The target is an NHL repeat-containing protein from Bdelloidea.

Target sequence: MVEGAKQGIVVAGGQGEGNGLTQLSYPKGVVVDQLHTVYVADRGNDRIMRWPKGATQGSVIIGGNGRGEQSNQLNQPFGLSFDRHGNLYVVDCGNHRVQICNMNSNAQDLFRIDLDTI

Starting binder: NEMYEALRLFAEQQGYDDDVVDKVAKEMEATRKRLEKFTKKYEKEMKKVEKLKKELGDDNEKAVKEEKRVLKEFKKTMKEMMKEMDEIDDKNHQ

The two are predicted to dock like this:
Amino acid sequence: MVEGAKQGIVVAGGQGEGNGLTQLSYPKGVVVDQLHTVYVADRGNDRIMRWPKGATQGSVIIGGNGRGEQSNQLNQPFGLSFDRHGNLYVVDCGNHRVQICNMNSNAQDLFRIDLDTI
Amino acid sequence: NEMYEALRLFAEQQGYDDDVVDKVAKEMEATRKRLEKFTKKYEKEMKKVEKLKKELGDDNEKAVKEEKRVLKEFKKTMKEMMKEMDEIDDKNHQ
Repeated sequence: MVEGAKQGIVVAGGQGEGNGLTQLSYPKGVVVDQLHTVYVADRGNDRIMRWPKGATQGSVIIGGNGRGEQSNQLNQPFGLSFDRHGNLYVVDCGNHRVQICNMNSNAQDLFRIDLDTI
Repeated sequence: NEMYEALRLFAEQQGYDDDVVDKVAKEMEATRKRLEKFTKKYEKEMKKVEKLKKELGDDNEKAVKEEKRVLKEFKKTMKEMMKEMDEIDDKNHQ
């Protein structure tokens, strides 16, 4: 029997500051989908975390490969938003770009908008 | 309601003091709503651009001009939002 359904359930994080799968560092953006899955812009760890309802740890879905500009990297992400088609907008603040990721197809990155170009 | 309460629970789990949790949750919700507003506007306007391209051709002058306008406004809005968030973090970071 799972004892911690109510009292031990962590929505996201909950094991102090750090870069482990149960930890976050200066998280900024949070969204919750209709299945109660929590997505967190784990700003201090340059990654986006996904926490399904009832999960005891999160998983990294974007970034988590060091701070940088490469397609698998982020730099201080702070904002998240889903559109009605299941695309996740990620505001990658330190890279001055917005990433748009299709979460329904398990695709990597679909599209980037560089905020400094015309 | 449900979204706000989830954000409050999240803030509590990050170790914020009781007197700060409500403020943090409100700020997170405001940020989420603001970003949602901007991305919905961008998506809606890009749908109009796609319709113009379908009706008039991808290289049609009117369609290209409208696409450029939509992208420019979205980029401006995102830059402003990013600047405001950096300023808030500077104030809250001790």

All structures and binding changes described here are computational predictions, not experimental observations.

## Design 1: position 47

The mutation p.Lys47Glu replaces a lysine in the binder's second helix that sits near the target's Arg84, another positive charge. It is predicted to improve binding. Glu47 forms a salt bridge with that arginine, probably turning repulsion into attraction, and this design becomes the current lead.

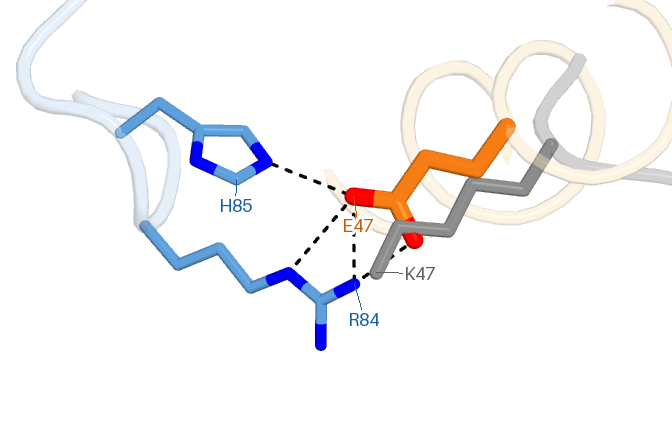
The p.Lys47Glu site beside target Arg84 and His85, with the old side chain gray, the new one orange and target residues blue. Dashes in these pictures mark polar contacts in a single prediction; the text follows the consensus of the predictions, so the two can differ.

## Design 2: position 79

In helix 3, p.Lys79Glu changes a lysine that rests against target Leu115 and hydrogen-bonds to its backbone. The modelled interaction gets much weaker. No reliable binding arrangement emerges, so any explanation is tentative, but glutamate cannot donate that hydrogen bond and may repel target Asp116.

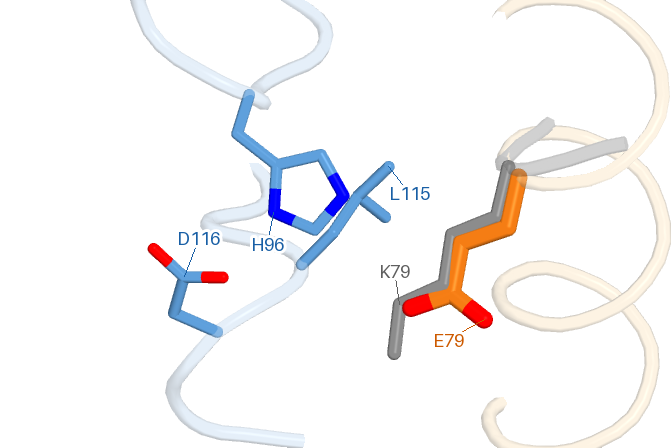
The p.Lys79Glu site with target His96, Leu115 and Asp116.

## Design 3: positions 10 and 39

Next comes p.Phe10Leu/p.Thr39Val. Phe10, in helix 1, lies against target Leu24, Pro27, Val30 and Val40, while Thr39, in helix 2, contacts target Tyr89 and hydrogen-bonds to Ser81.

The design is predicted to bind more tightly and takes the lead. Leu10 only grazes target Leu24 and Val40, while Val39 trades the hydrogen bond for packing across target Ser81, Asp83 and Tyr89. A nonpolar side chain may suit that spot, but neither mutation can be credited alone.

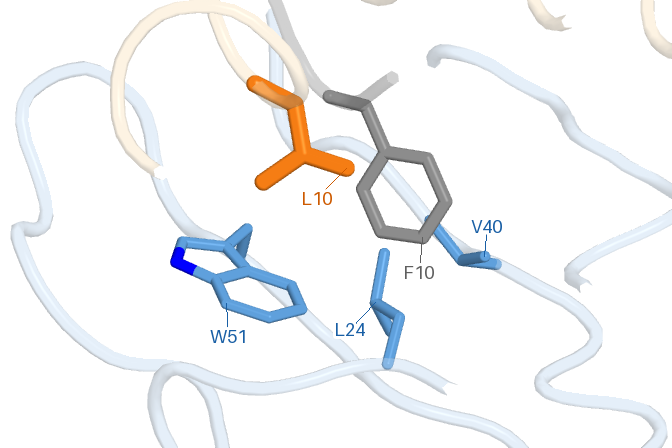
The p.Phe10Leu site with target Leu24, Val40 and Trp51, the old binder overlaid on the new pose.

## Design 4: position 28

With p.Met28Lys, helix 2 changes where its methionine leans on the target's Lys28. The modelled interface deteriorates, and methionine stays. The new lysine puts two positive charges close together, the likely cause.

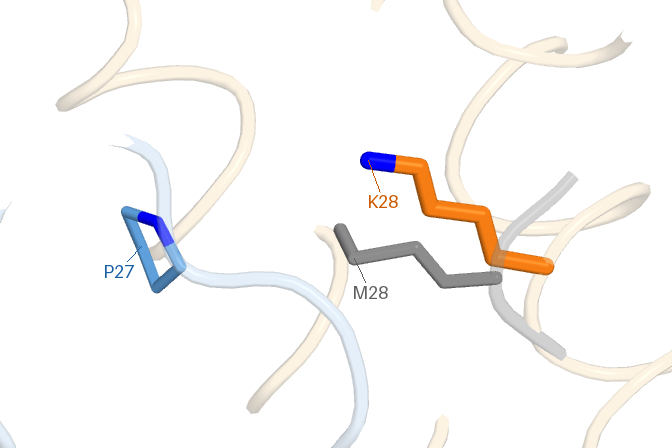
The p.Met28Lys site with target Pro27, the old binder overlaid on the new pose.

## Design 5: position 43

The mutation p.Glu43Asp shortens a helix 2 side chain that touches target Asp83 and Arg84 and hydrogen-bonds to the arginine's backbone. It is predicted to be beneficial and joins the lead. Asp43 remains close to the negative Asp83 but makes a salt bridge with Arg84, so the shorter reach may position its charge better.

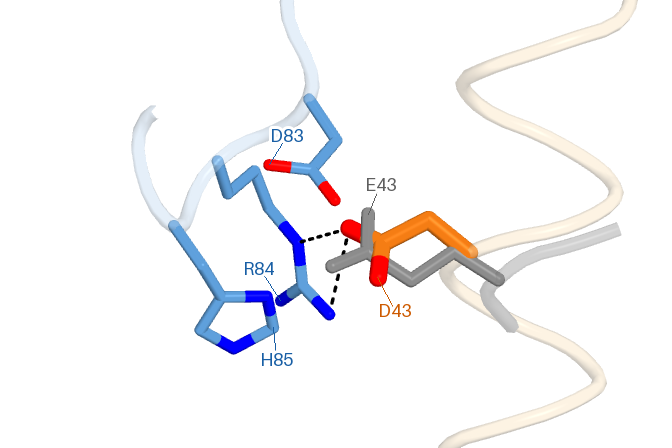
The p.Glu43Asp site with target Asp83, Arg84 and His85.

## Design 6: positions 3, 78 and 82

Three methionines change in p.Met3Phe/p.Met78Phe/p.Met82Gln. In helix 1, Met3 brushes target Val30 and Val32. In helix 3, Met78 contacts target Val98 and Leu115, and Met82 covers target Phe78, Val91, Cys93 and Leu115.

The combination is predicted to impair binding severely. Both phenylalanines find hydrophobic partners, but Gln82 retains only target Cys93, and the binder shifts. A polar amide on this greasy patch is a plausible culprit, though the bulky rings could contribute.

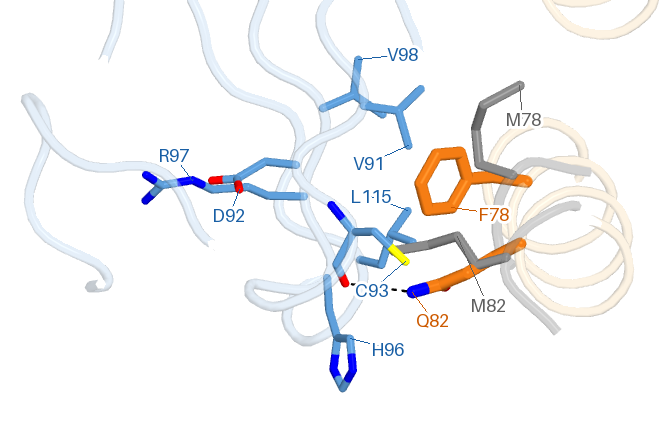
The p.Met78Phe and p.Met82Gln sites with target Val91, Cys93, Val98 and Leu115.

## Design 7: positions 18 and 42

The pair p.Asp18Pro/p.Tyr42Phe alters a loop residue with no lasting target contact and a helix 2 tyrosine lying against target Tyr89 and Ile113.

This design is predicted to bind more weakly and is dropped. Phe42 keeps both partners, but the binder moves, and helix 1 leaves target Ala12 and Gly13 for Leu21 and Trp51. Proline may be redirecting the loop.

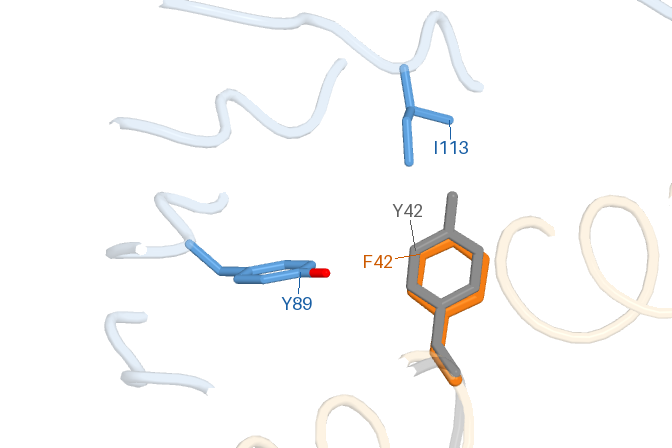
The p.Tyr42Phe site with target Tyr89 and Ile113.

## Design 8: positions 14, 39 and 79

Each helix changes in p.Gln14Lys/p.Val39Met/p.Lys79Met. Gln14 nestles against target Glu17 and Ser25 through Pro27, hydrogen-bonding to the backbone of Leu24 and Tyr26. Val39 spans target Ser81, Asp83 and Tyr89, and Lys79 bonds to the backbone of target Leu115.

The modelled interface deteriorates sharply. Lys14 keeps only the bond to Leu24, Met39 loses Asp83, and Met79 touches Leu115 without bonding to it. The lost hydrogen bonds probably matter, though the mutations' effects cannot be separated.

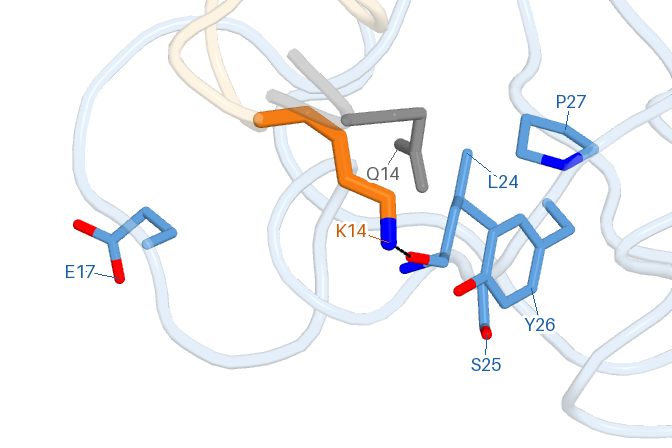
The p.Gln14Lys site with target Glu17, Leu24, Ser25, Tyr26 and Pro27.

## Design 9: positions 32 and 38

Both mutations in p.Arg32Gln/p.Phe38Ala fall in helix 2, where Arg32 only skims target Val30 and Phe38 has no persistent partner.

The modelled interaction gets stronger, giving a new lead. Gln32 settles against target Gly29 and hydrogen-bonds to the backbone of Val30 and Leu80. Its amide, able to both donate and accept hydrogen bonds, seems well suited to exposed backbone. Ala38 makes no contact, though an indirect contribution remains possible.

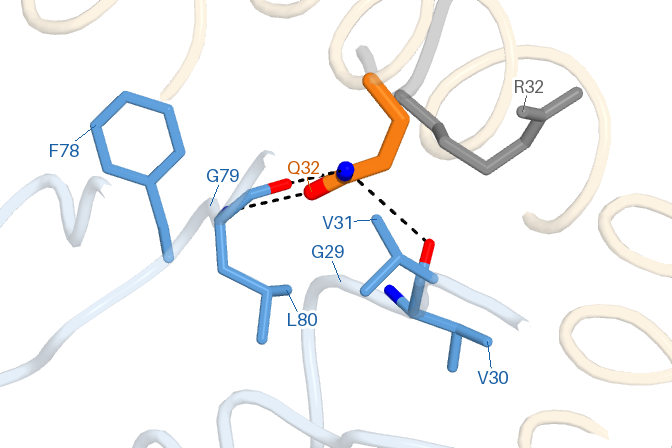
The p.Arg32Gln site with target Gly29, Val30 and Leu80.

## Design 10: positions 9, 27 and 92

The set p.Leu9Ser/p.Glu27Asp/p.Asn92Tyr changes one residue per helix, none in regular contact with the target in the current lead. It is predicted to improve binding, and all three mutations carry forward. The replacements do not engage the target either, so contacts leave the gain unexplained.

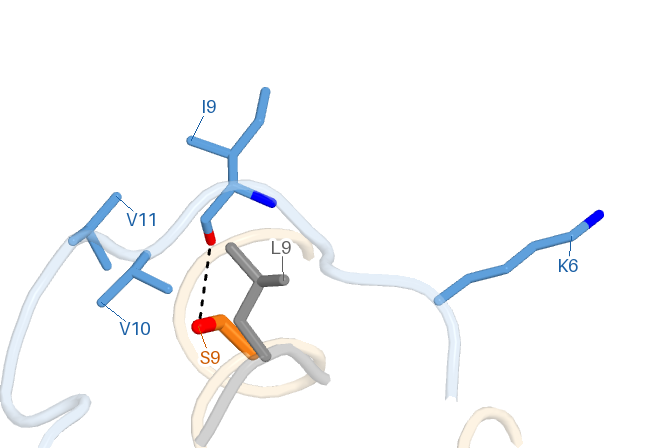
The p.Leu9Ser site with target Lys6, Ile9, Val10 and Val11.

## Design 11: positions 3 and 10

In helix 1, p.Met3Thr/p.Leu10Arg replaces a methionine that lightly touches target Val30 and Val32 and a leucine now seated on target Pro27 and Val30.

The design is predicted to bind far more weakly. Thr3 has no stable contact, Arg10 just reaches target Gly14, and the binder shifts, with its Glu2 losing target Val32 and His36. Polar replacements probably loosen this helix's hydrophobic grip.

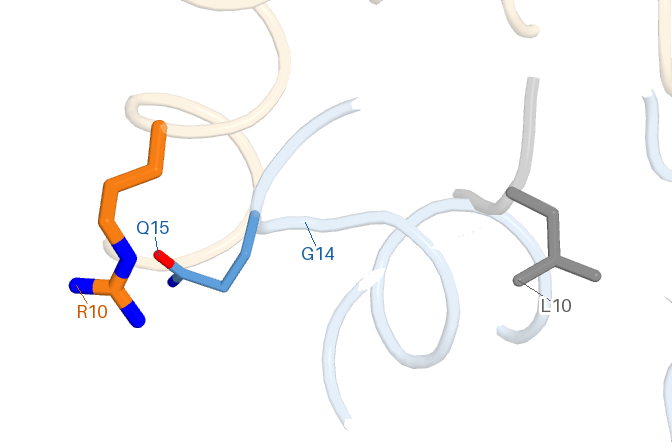
The p.Leu10Arg site with target Gly14 and Gln15, the old binder overlaid on the new pose.

## Design 12: positions 32 and 75

The pair p.Gln32His/p.Lys75Leu changes the glutamine bonded to target Val30 and Leu80, along with a helix 3 lysine. That lysine lies across target Ile113 and Leu115 and hydrogen-bonds to Asp114's backbone and to Thr117.

The predicted effect is strongly deleterious. His32 loses the bond to Leu80, and Leu75 adds packing on target Ile118 but forms no hydrogen bonds. Extra hydrophobic contact apparently cannot offset the combined polar losses.

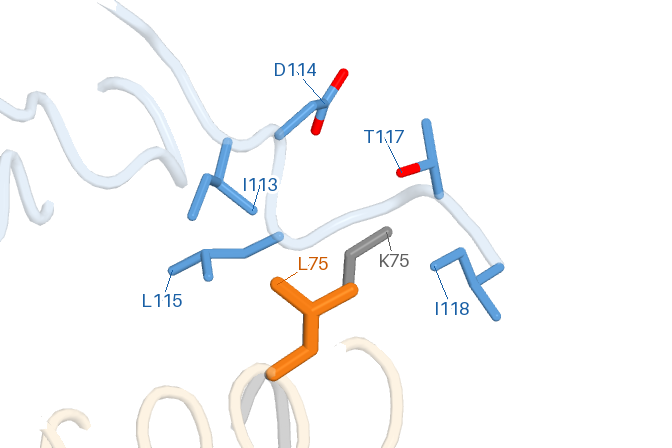
The p.Lys75Leu site with target Ile113, Asp114, Leu115, Thr117 and Ile118.

## Design 13: position 42

Now p.Tyr42Phe appears alone, removing the hydroxyl from the ring that meets target Tyr89 and Ile113. It is predicted to be neutral, and the lead keeps tyrosine. Phe42 holds the same partners, suggesting that the ring does the work. This also points to proline as the problem in design 7, although the lead has changed since.

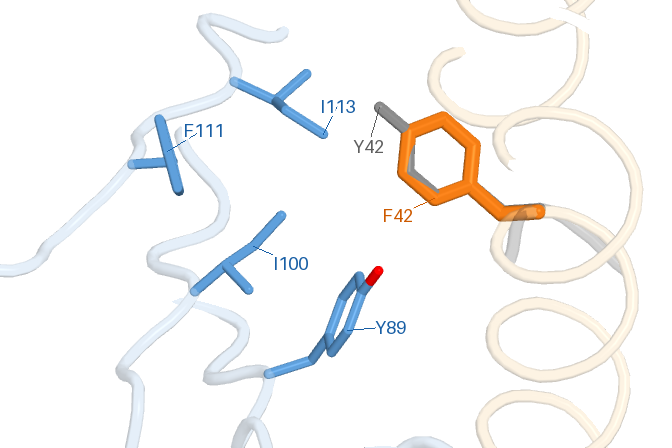
The p.Tyr42Phe site with target Tyr89, Ile100, Phe111 and Ile113.

## Design 14: positions 10 and 89

In p.Leu10Tyr/p.Asp89Val, the leucine on target Pro27 and Val30 changes together with a helix 3 aspartate that forms salt bridges to target Lys28 and Arg43.

The modelled interaction weakens greatly. Tyr10 contacts target Tyr26 and Pro27 and hydrogen-bonds to Lys28, but leaves Val30. Val89 scarcely touches the target lysine. Losing the salt bridges is a likely cost, though the larger ring may share responsibility.

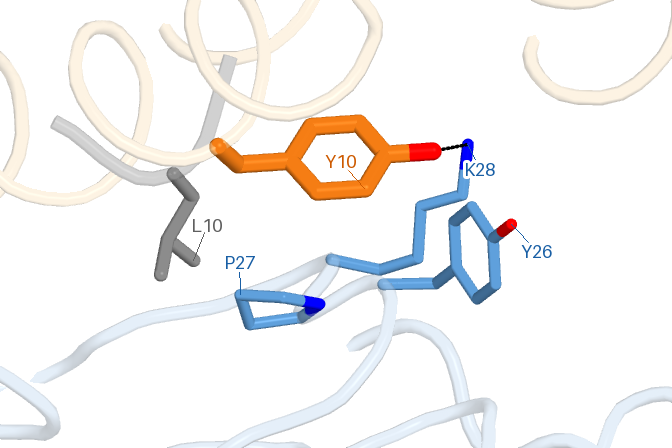
The p.Leu10Tyr site with target Tyr26, Pro27 and Lys28, the old binder overlaid on the new pose.

## Design 15: positions 30 and 84

The mutations p.Ala30Lys/p.Glu84Asp affect residues in helices 2 and 3 that make no sustained target contact. Predicted binding is essentially unchanged, and the lead stands. The new side chains also stay clear of the target, which probably explains the tolerance.

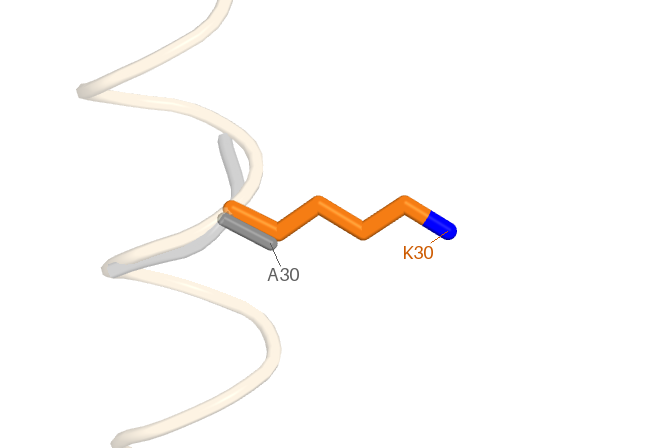
The p.Ala30Lys site, with no target residue close enough to draw.

## Design 16: positions 35 and 75

Next is p.Leu35Phe/p.Lys75Pro. Leu35, in helix 2, fits against target Gly79, Leu80, Ser81 and Val91, while Lys75 holds the target's tail from Ile113 to Thr117.

The pair is predicted to impair binding markedly. Phe35 keeps its partners and adds target Tyr89, but Pro75 retains only packing on target Leu115. Proline removes the lysine's hydrogen bonds and may distort helix 3, although crowding by phenylalanine is also possible.

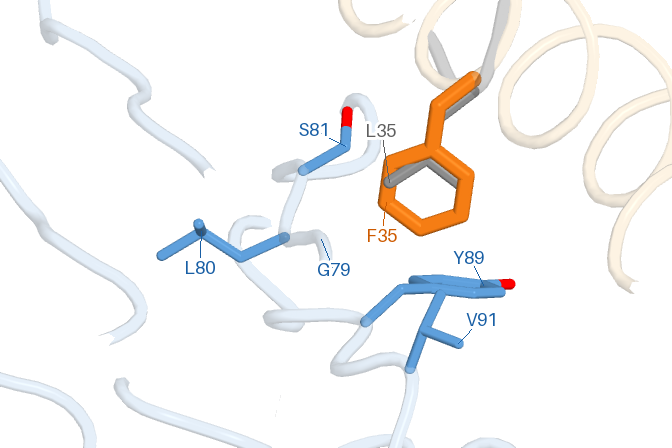
The p.Leu35Phe site with target Gly79, Leu80, Ser81, Tyr89 and Val91.

## Design 17: positions 1, 29 and 45

The set p.Asn1Asp/p.Glu29Phe/p.Glu45Lys changes the binder's first residue and two in helix 2, all without a consistent target partner. The modelled interaction stays about the same, so none is kept. The replacements remain unengaged, and small contact gains elsewhere seem to matter little.

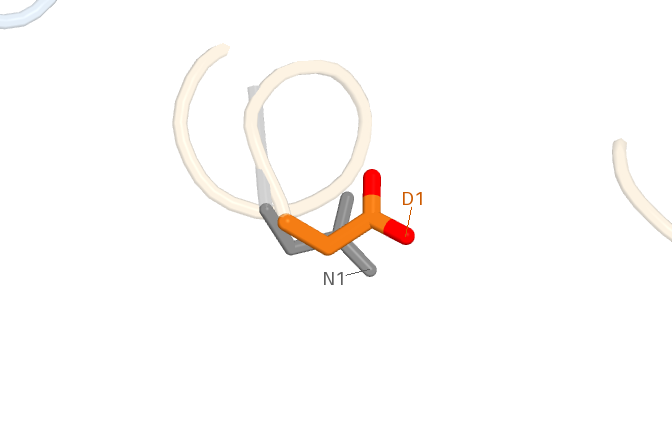
The p.Asn1Asp site, with no target residue close enough to draw.

## Design 18: positions 9, 32 and 43

Three starting residues return in p.Ser9Leu/p.Gln32Arg/p.Asp43Glu. Ser9 has no regular contact, Gln32 bonds to the backbone of target Val30 and Leu80, and Asp43 pairs with target Arg84.

The design is predicted to bind more weakly. Leu9 reaches target Lys6 and Val10, and Glu43 keeps the salt bridge while adding hydrogen bonds to Arg84 and His85. Arg32, however, loses its backbone bonds, and binder Glu2 lets go of target Val32 and His36. Those losses may outweigh the gains.

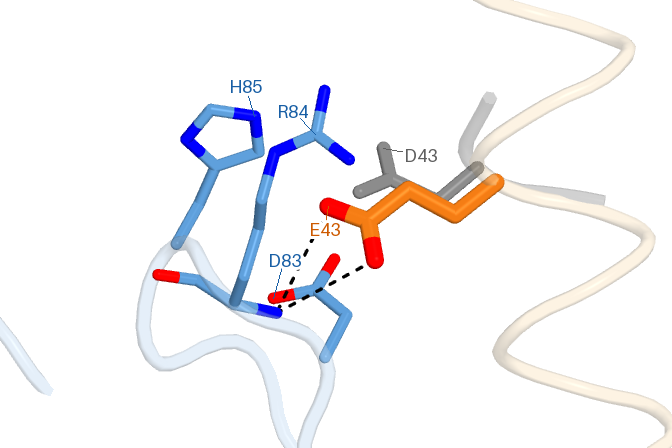
The p.Asp43Glu site with target Asp83, Arg84 and His85.

## What the predictions favor

Design 10 is the best overall and is predicted to bind much more tightly than the starting binder, with a confidently modelled interface.

Final binder: NEMYEALRSLAEQQGYDDDVVDKVAKDMEATQKRLEKAVKKYDKEMEKVEKLKKELGDDNEKAVKEEKRVLKEFKKTMKEMMKEMDEIDDKYHQ

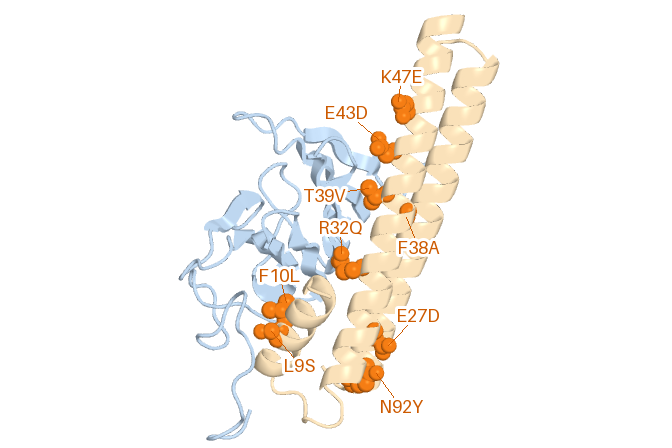
The final complex, with the target pale blue, the binder pale orange and side chains that differ from the start shown as orange spheres.

The predictions favor a hydrophobic core. Binder Leu7 and Leu10 meet the target around Val30, while Leu35, Val39 and an aromatic ring at position 42 cover the surface around Ser81 and Tyr89. Binder Phe74, Met78, Met81, Met82 and Met85 extend this across target Phe78, Val98 and Ile113 to Leu115.

Around that core, the models prefer acidic binder residues at 43 and 47 for target Arg84, and at 89 for target Lys28 and Arg43. They also favor hydrogen bonds to the target's backbone from glutamines at 14 and 32 and lysines at 75 and 79.

The clearest things to avoid are lysine at binder positions 28 and 47 and glutamate at 79. Evidence from combined mutations also argues against polar residues at 10 and 82, prolines at 18 and 75, and trading hydrogen bonds or salt bridges for hydrophobic bulk.